# Substitutions in a minibinder against a PepSY domain-containing protein

The binder covered a surface built mainly from β-strands, where an exposed strand edge lay beside a patch of aliphatic and aromatic side chains. The target was a PepSY domain-containing protein from Mesorhizobium sp. YM1C-6-2, possibly a single domain of it. All structures and outcomes here were computed, and binding was never measured.

Target sequence: MTANPAPAQNFCAARAEMVKSLADKFKENPTAVGQIDGSAVIEVFVSEKGSWTILATDTNGQSCVVSAGEGFEFNVAALGEGA

Starting binder, 94 residues: SMRFDMTIGGRSLVIDVDGDDVRYRASAPALERVAERSRPLLRRISRRARGPIEFEIPAKIRSARSRAERARMIERVGIQLMELILDAIEQALN

Modelled complex:
């Protein structure tokens, strides 16, 4: 059992499973998406409480957690009510 | 080269980076400040990039009580998003 830093875990799974888990367990929803050098897709997920997770998905469709954190004053949806 | 296409609260910021040349178009002064604050890190990452990097960042904000508050919210959210995304890119380049 590898000891991991408390804020980050290196988990990998099929992208659909990862996305569902982020939404179900952490209420984290996609906020940004980008591609690096045509070889990896990076996606940023954020919750209303300010938790966040970054996934990297390879060309085989495997997504791994790059980093994750909390306590970030990231209030995209957390302050939200429509204009 | 890099391209970032951000929308926050109905305002847009598009940043194009080619080597050390950072150009942007912003529909609000708050987003001009986001771009300017991001310029040094954008240049550093551009020098390390091996191919194209493109991001789309469609973000929402809550309604604000005044124009001044809305501008501050757009700027704060924009800075936080850019820092998070650029840090993620930098980690991926390592």
């Amino acid at each position: 059992m590898t000891a991991n830093p408390a804020p980050a875990q290196n988990f990998c799974a099929a992208r659909a499973e990862m996305v569902k888990s982020l939404a179900d367990k952490f209420k984290e929803n996609p906020t940004a998406v980008g591609q690096i050098d045509g070889s990896a897709v990076i996606e940023v997920f954020v919750s209303e409480k300010g938790s966040w997770t970054i996934l990297a998905t390879d060309t085989n469709g495997q997504s791994c957690v790059v980093s994750a954190g909390e306590g970030f004053e990231f209030n995209v949806a957390a302050l939200g009510e429509g204009a | 080269s890099m391209r970032f296409d951000m929308t926050i609260g109905g305002r847009s910021l598009v940043i194009d980076v080619d080597g050390d040349d950072v150009r942007y178009r912003a529909s609000a002064p708050a987003l001009e400040r986001v771009a300017e604050r991001s310029r040094p890190l954008l240049r550093r990452i551009s020098r390390r990039a091996r191919g194209p990097i493109e991001f789309e960042i469609p973000a929402k904000i809550r309604s604000a009580r005044s124009r001044a508050e809305r501008a501050r919210m757009i700027e704060r959210v924009g800075i936080q998003l850019m820092e998070l995304i650029l840090d993620a890119i930098e980690q991926a380049l390592n």

At the outset, binder strand 4 and the preceding loop paired with the target's edge through backbone hydrogen bonds to Val33, Gln35 and Asp37. Binder helix 2 lay across target residues including Trp52, Ile54 and Phe72. In each round, a script made substitutions in the best design so far, the incumbent.

## Round 1: E54S and Q91M

E54S with Q91M left predicted affinity essentially unchanged, and the starting design was retained. Binder position 54, in strand 4, bonded to target Gln35 through its backbone, which serine could do as well as glutamate. In helix 2, Met91 exchanged the glutamine's contact with target Val66 for one with Ser67.

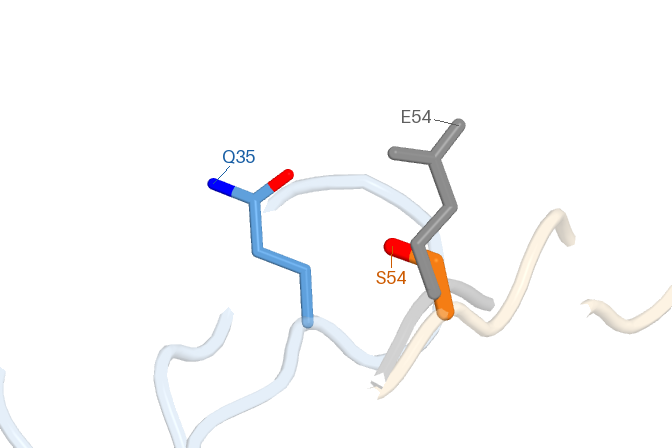
E54S beside target Gln35, with the old side chain gray, the new one orange and the target blue. Only one of the repeated predictions is pictured each time, with dashes for its possible hydrogen bonds; a bond that most other predictions lack is treated as absent in the text.

## Round 2: R76Q and I89E

The calculation strongly disfavored R76Q with I89E, and both were discarded. The variant could not be placed reliably on the target. In helix 2, Arg76 had only grazed target Glu73, whereas Ile89 had rested against target Ile36. Putting a carboxylate into that nonpolar contact was the likelier cause, although neither change was tested alone.

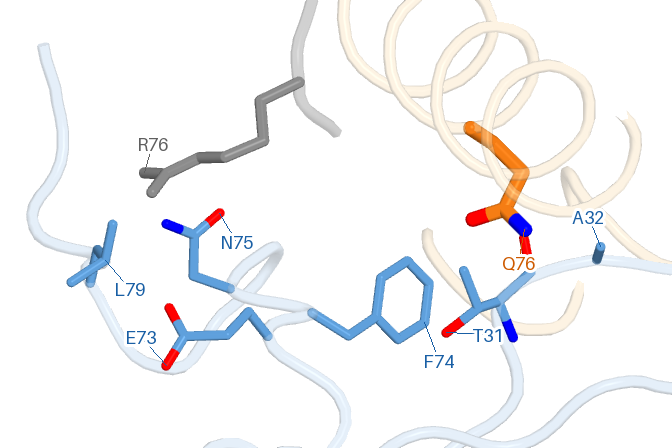
R76Q, overlaid on the earlier design's pose, near target Glu73, Phe74 and Asn75.

## Round 3: F55L and K60D

Predicted affinity fell sharply with F55L and K60D, both in strand 4, so the incumbent stood. No dependable binding mode emerged. Binder Phe55 had covered target Val33, Gly34 and Ile42, while Lys60 had lacked a consistent partner. Glycine leaves room on a sheet that an aromatic ring can fill, and leucine may have been too small to do so.

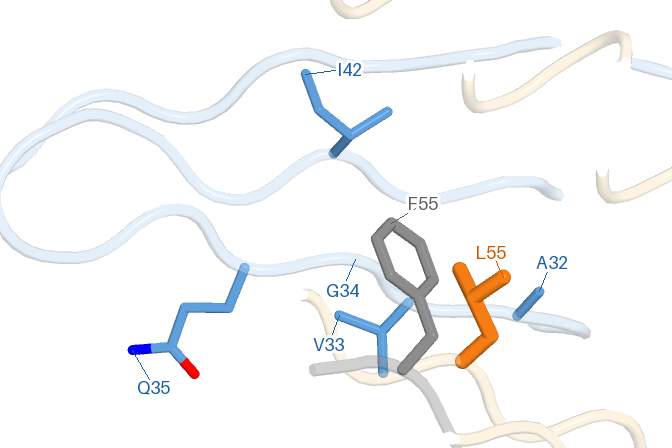
F55L with target Val33, Gly34 and Ile42.

## Round 4: M73R and I79L

M73R and I79L were favored by the calculation and carried forward. Neither helix 2 position touched the target consistently, before or after, and binder Gln80 ceased to lie against target Glu73. The contacts did not explain the gain.

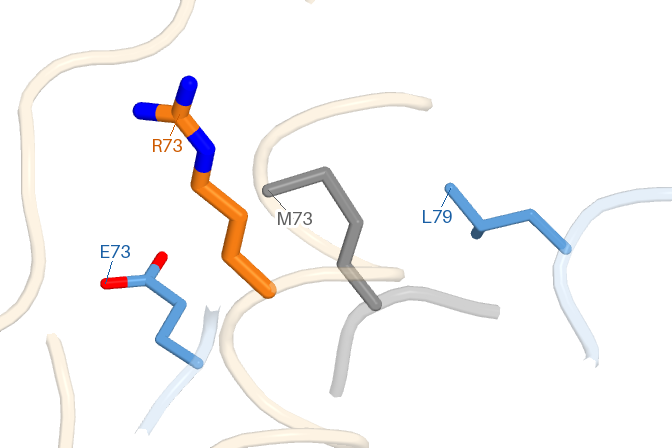
M73R with target Glu73 and Leu79.

## Round 5: P58N, L81Y and A92F

Predicted affinity increased with P58N, L81Y and A92F, giving a new incumbent. In strand 4, Pro58 had only brushed target Thr31 and Ala32. Asn58 formed a backbone hydrogen bond with Thr31, plausibly because it had the amide hydrogen that proline lacks.

In helix 2, Tyr81 kept leucine's contacts with target Thr31 and Phe72, reached Ala32 and Val44, and hydrogen-bonded to Thr31. Binder Phe92 spread over target Ile36, Ser39 and Ala40, where alanine had scarcely reached Ile36. The larger rings probably filled unused space, but the credit could not be divided among the three changes.

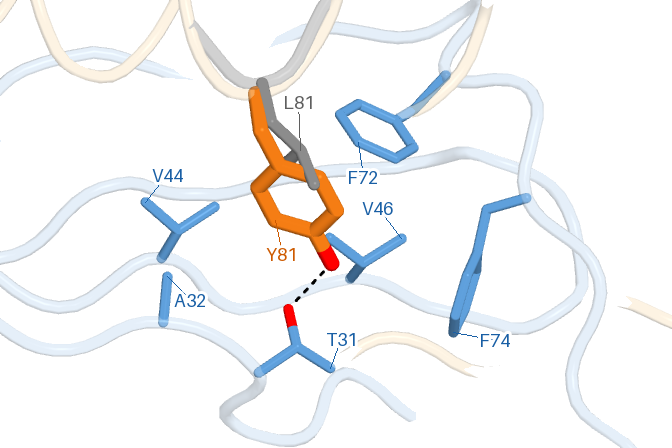
L81Y, with the old binder overlaid on the new pose, among target Thr31, Ala32, Val44 and Phe72.

## Round 6: E54P and I85Q

E54P with I85Q was heavily disfavored and rejected. The calculation found no convincing complex. Proline at binder position 54 could not donate a backbone hydrogen bond, which probably disrupted pairing with target Gln35. Glutamine also put a polar amide where Ile85 of helix 2 had met target Val44, so either change could have been responsible.

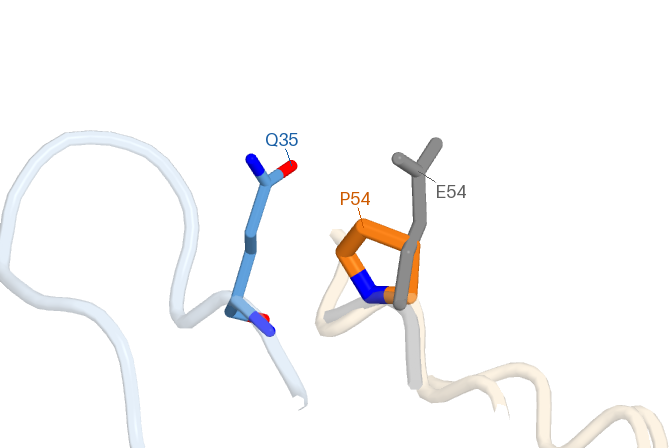
E54P opposite target Gln35.

## Round 7: I85S and F92Y

I85S and F92Y lowered predicted affinity and were not kept. Binder Ser85 made only glancing contact with target Ala32 and Val44, and nearby binder Tyr81 lost its hold on Val44. Binder Tyr92 still covered target Ile36 and Ala40, trading Ser39 for Ile42 and Ala56. Since that ring stayed engaged, the loss of nonpolar bulk at 85 seemed the better explanation.

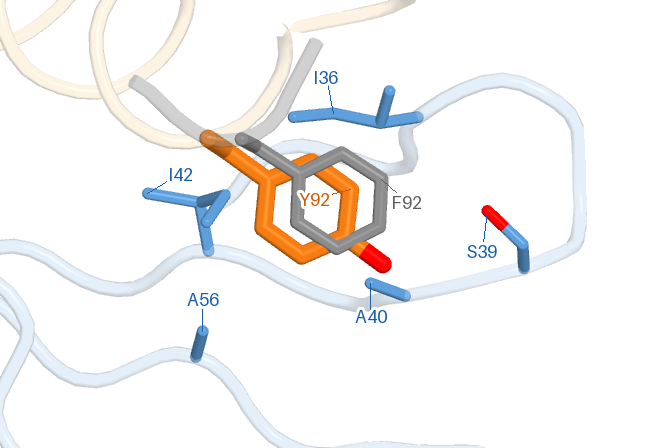
F92Y among target Ile36, Ser39, Ala40, Ile42 and Ala56.

## Round 8: F55K, Y81W and A88K

A large decrease in predicted affinity followed F55K, Y81W and A88K, and the incumbent remained. The variant had no trustworthy placement. Lysines replaced binder Phe55, which had lain over target Val33, Gly34 and Ile42, and Ala88 of helix 2, which had faced target Ile54. Burying charge at either site would be costly, and tryptophan may also have overfilled the space occupied by binder Tyr81.

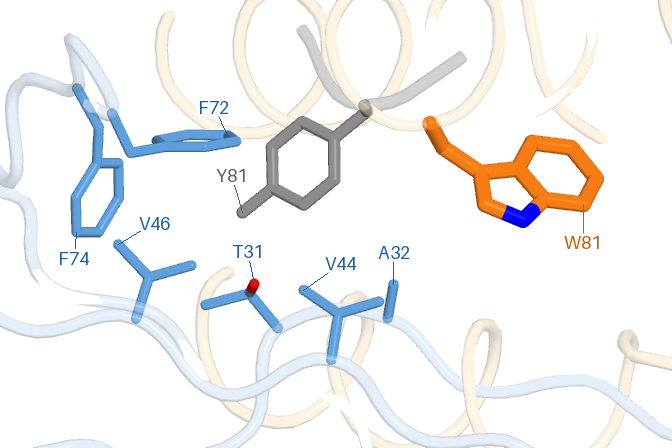
Y81W, overlaid on the earlier design's pose, among target Thr31, Val44 and Phe72.

## Round 9: R76E and Y81I

The calculation disfavored R76E with Y81I, and the pair was dropped. In the incumbent, binder Arg76 formed a salt bridge with target Glu73, so glutamate brought like charges together. Binder Ile81 merely skimmed target Thr31, giving up tyrosine's hydrogen bond and its contacts with Ala32, Val44 and Phe72. Both repulsion and poorer packing probably contributed.

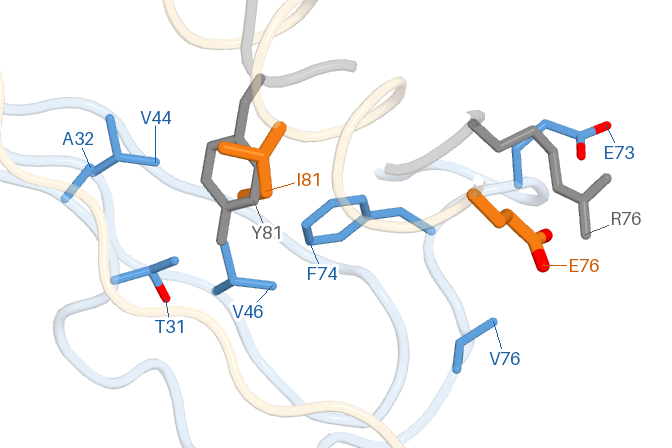
Y81I and R76E with target Thr31, Ala32, Val44 and Glu73.

## Round 10: A59P and I61P

A59P and I61P made little difference to predicted affinity, leaving the incumbent in place. Binder Pro59 touched target Thr31 and Asn75, where alanine had made no lasting contact. Binder Pro61 lost isoleucine's backbone hydrogen bond to target Asn75 but settled against Ala77. Gains and losses at this end of strand 4 may have cancelled.

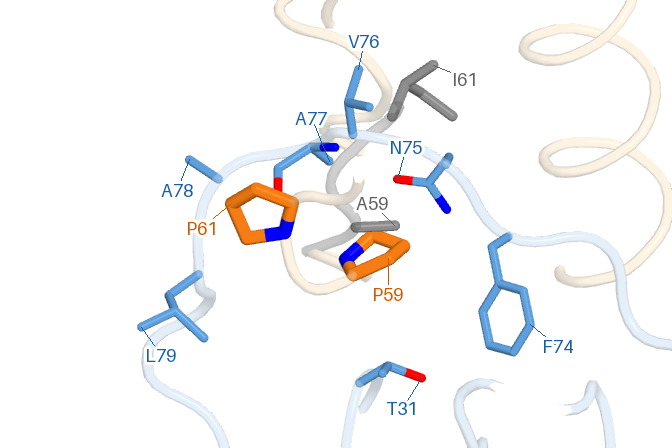
A59P and I61P near target Thr31, Asn75 and Ala77.

## Round 11: R50L and I85L

With R50L and I85L, predicted affinity decreased, and neither was adopted. Binder loop position 50 stayed at the fringe of target Asp37, and Leu85 met target Val44 as isoleucine had. Binder Pro52 lost its backbone hydrogen bond to target Gln35, perhaps through a small shift of the loop, but the contacts at the substituted positions offered no explanation.

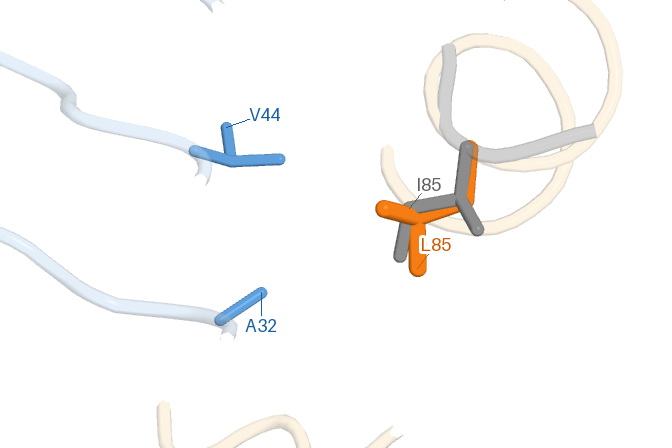
I85L beside target Ala32 and Val44.

## Round 12: M2F and I61P

M2F with I61P was disfavored by the calculation and set aside. Binder position 2, in strand 1, had no regular target contact with either side chain. Pro61 again removed the backbone bond to target Asn75, this time only brushing Phe74 and Asn75. The loss may have gone uncompensated without binder Pro59, or Phe2 may have disturbed the binder's fold.

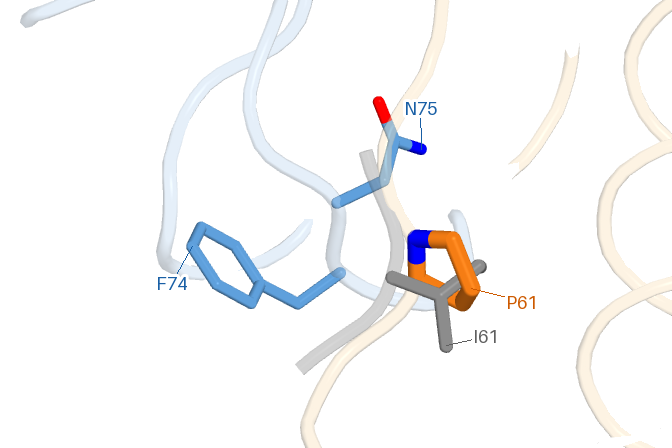
I61P beside target Phe74 and Asn75.

## Round 13: Y81L and L84V

Y81L and L84V reduced predicted affinity, so the incumbent was kept. Binder Leu81 still met target Thr31 and Phe72, but lacked the hydrogen bond and the reach to Ala32 and Val44. One helical turn away, Val84 preserved the contacts with target Trp52 and Phe72 and added Ile54. This pattern suggested that losing tyrosine was the main cost.

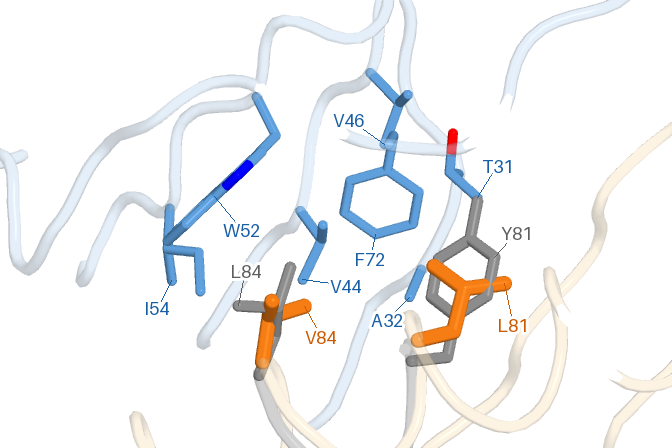
Y81L and L84V among target Thr31, Val44, Trp52, Ile54 and Phe72.

## Round 14: N58H and K60R

The calculation favored N58H with K60R, and this variant became the incumbent. Binder His58 kept the backbone bond to target Thr31 and also leaned on target Leu79. Binder Lys60 had hardly touched target Asn75 and Val76, whereas Arg60 paired backbone to backbone with Ala77, hydrogen-bonded to the backbone of Ala78, and lay along Ala77 and Leu79. Together, the substitutions appeared to fasten strand 4 to the target's C-terminal segment.

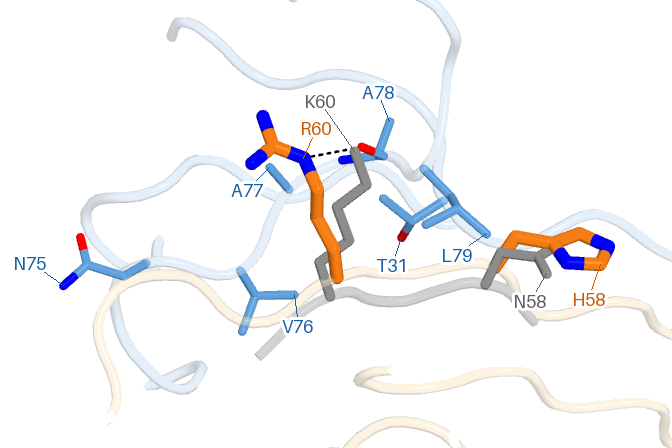
K60R and N58H with target Thr31, Ala77, Ala78 and Leu79.

## Round 15: E54L and R60L

Predicted affinity declined with E54L and R60L, which were discarded. Both binder positions kept their backbone pairing, with target Gln35 and Ala77 respectively. Leu60 also retained contact with target Ala77 and Leu79, but its side chain could not hydrogen-bond to the backbone of Ala78. That loss may have mattered, as may others, including the contact of binder Phe92 with target Ser39.

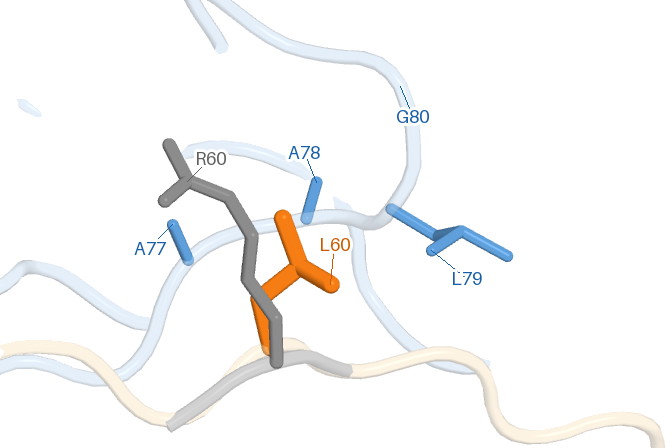
R60L alongside target Ala77, Ala78, Leu79 and Gly80.

## Round 16: M6A and Q91M

M6A with Q91M was strongly disfavored by the calculation, and the incumbent held. Binder Met91 engaged target Val66 and Ser67, where glutamine had only grazed Val66, and the same substitution had been tolerated in round 1. Position 6, in binder strand 1, had no persistent target contact, yet binder Phe55 lost target Val33 and Arg60 lost its backbone pairing with target Ala77. Shortening Met6 may have hollowed the binder's core and unsettled strand 4.

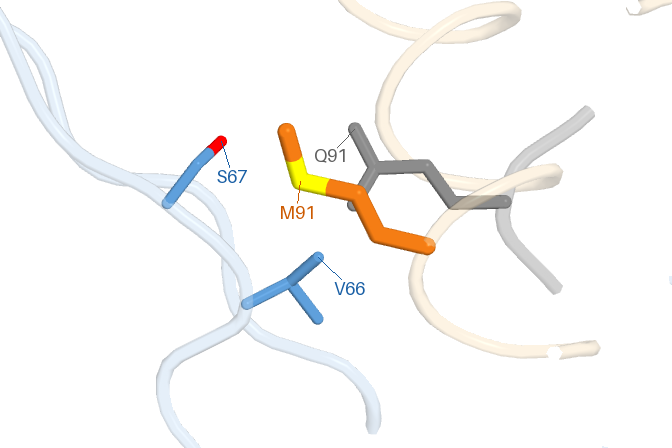
Q91M beside target Val66 and Ser67.

## Round 17: F55N and I61V

F55N and I61V brought a steep drop in predicted affinity and were rejected. No reliable arrangement of the complex was found. Binder Ile61 had by then only skirted target Asn75 and Val76, and valine was a conservative replacement. More probably, the small, polar asparagine could not replace the ring over target Val33, Gly34 and Ile42.

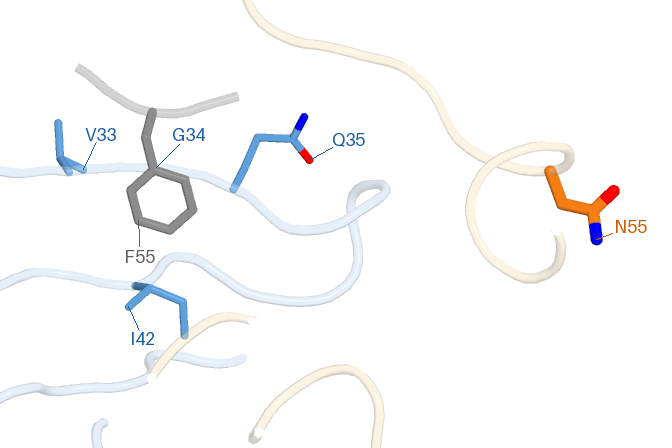
F55N, overlaid on the earlier design's pose, with target Val33, Gly34, Gln35 and Ile42.

## The final design

The best design came from round 14 and carried P58H (by way of asparagine), K60R, M73R, I79L, L81Y and A92F. The calculation favored it greatly over the start and modelled its interface with confidence.

Final sequence: SMRFDMTIGGRSLVIDVDGDDVRYRASAPALERVAERSRPLLRRISRRARGPIEFEIHARIRSARSRAERARRIERVGLQYMELILDAIEQFLN

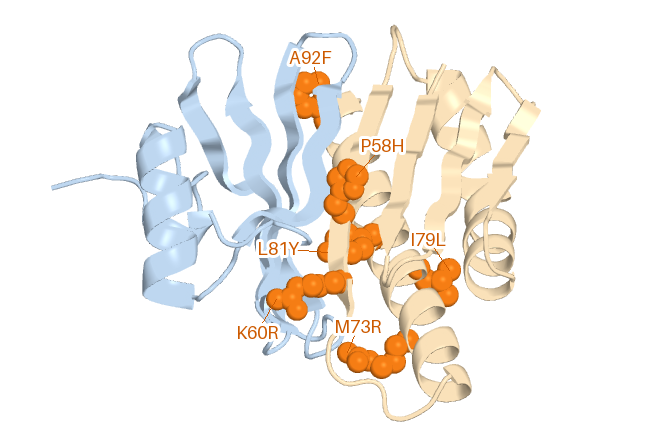
The final complex, with the target pale blue, the binder pale orange and the side chains that differ from the start as orange spheres.

## What this target wants from a binder

The predictions favored backbone pairing from binder positions 52, 54, 56 and 58 to target Asp37, Gln35, Val33 and Thr31, continued by Arg60 and Arg62 to target Ala77 and Asn75. Histidine at 58 and arginine at 60 added contact with target Leu79.

Beside that pairing, the preferred binder had aromatic rings at Phe55, Tyr81 and Phe92, supported by nonpolar Leu84, Ile85, Ala88 and Ile89. Binder Gln80 hydrogen-bonded to the target backbone, while Arg73 and Arg76 formed salt bridges with target Glu73, and Arg62 with target Glu48.

The calculations argued against replacing binder Phe55 or Tyr81, placing proline at 54, putting polar or charged groups at 85, 88 or 89, setting an acid opposite target Glu73, and trimming binder Met6. Because substitutions always came in groups, each of these single-position preferences remained an inference.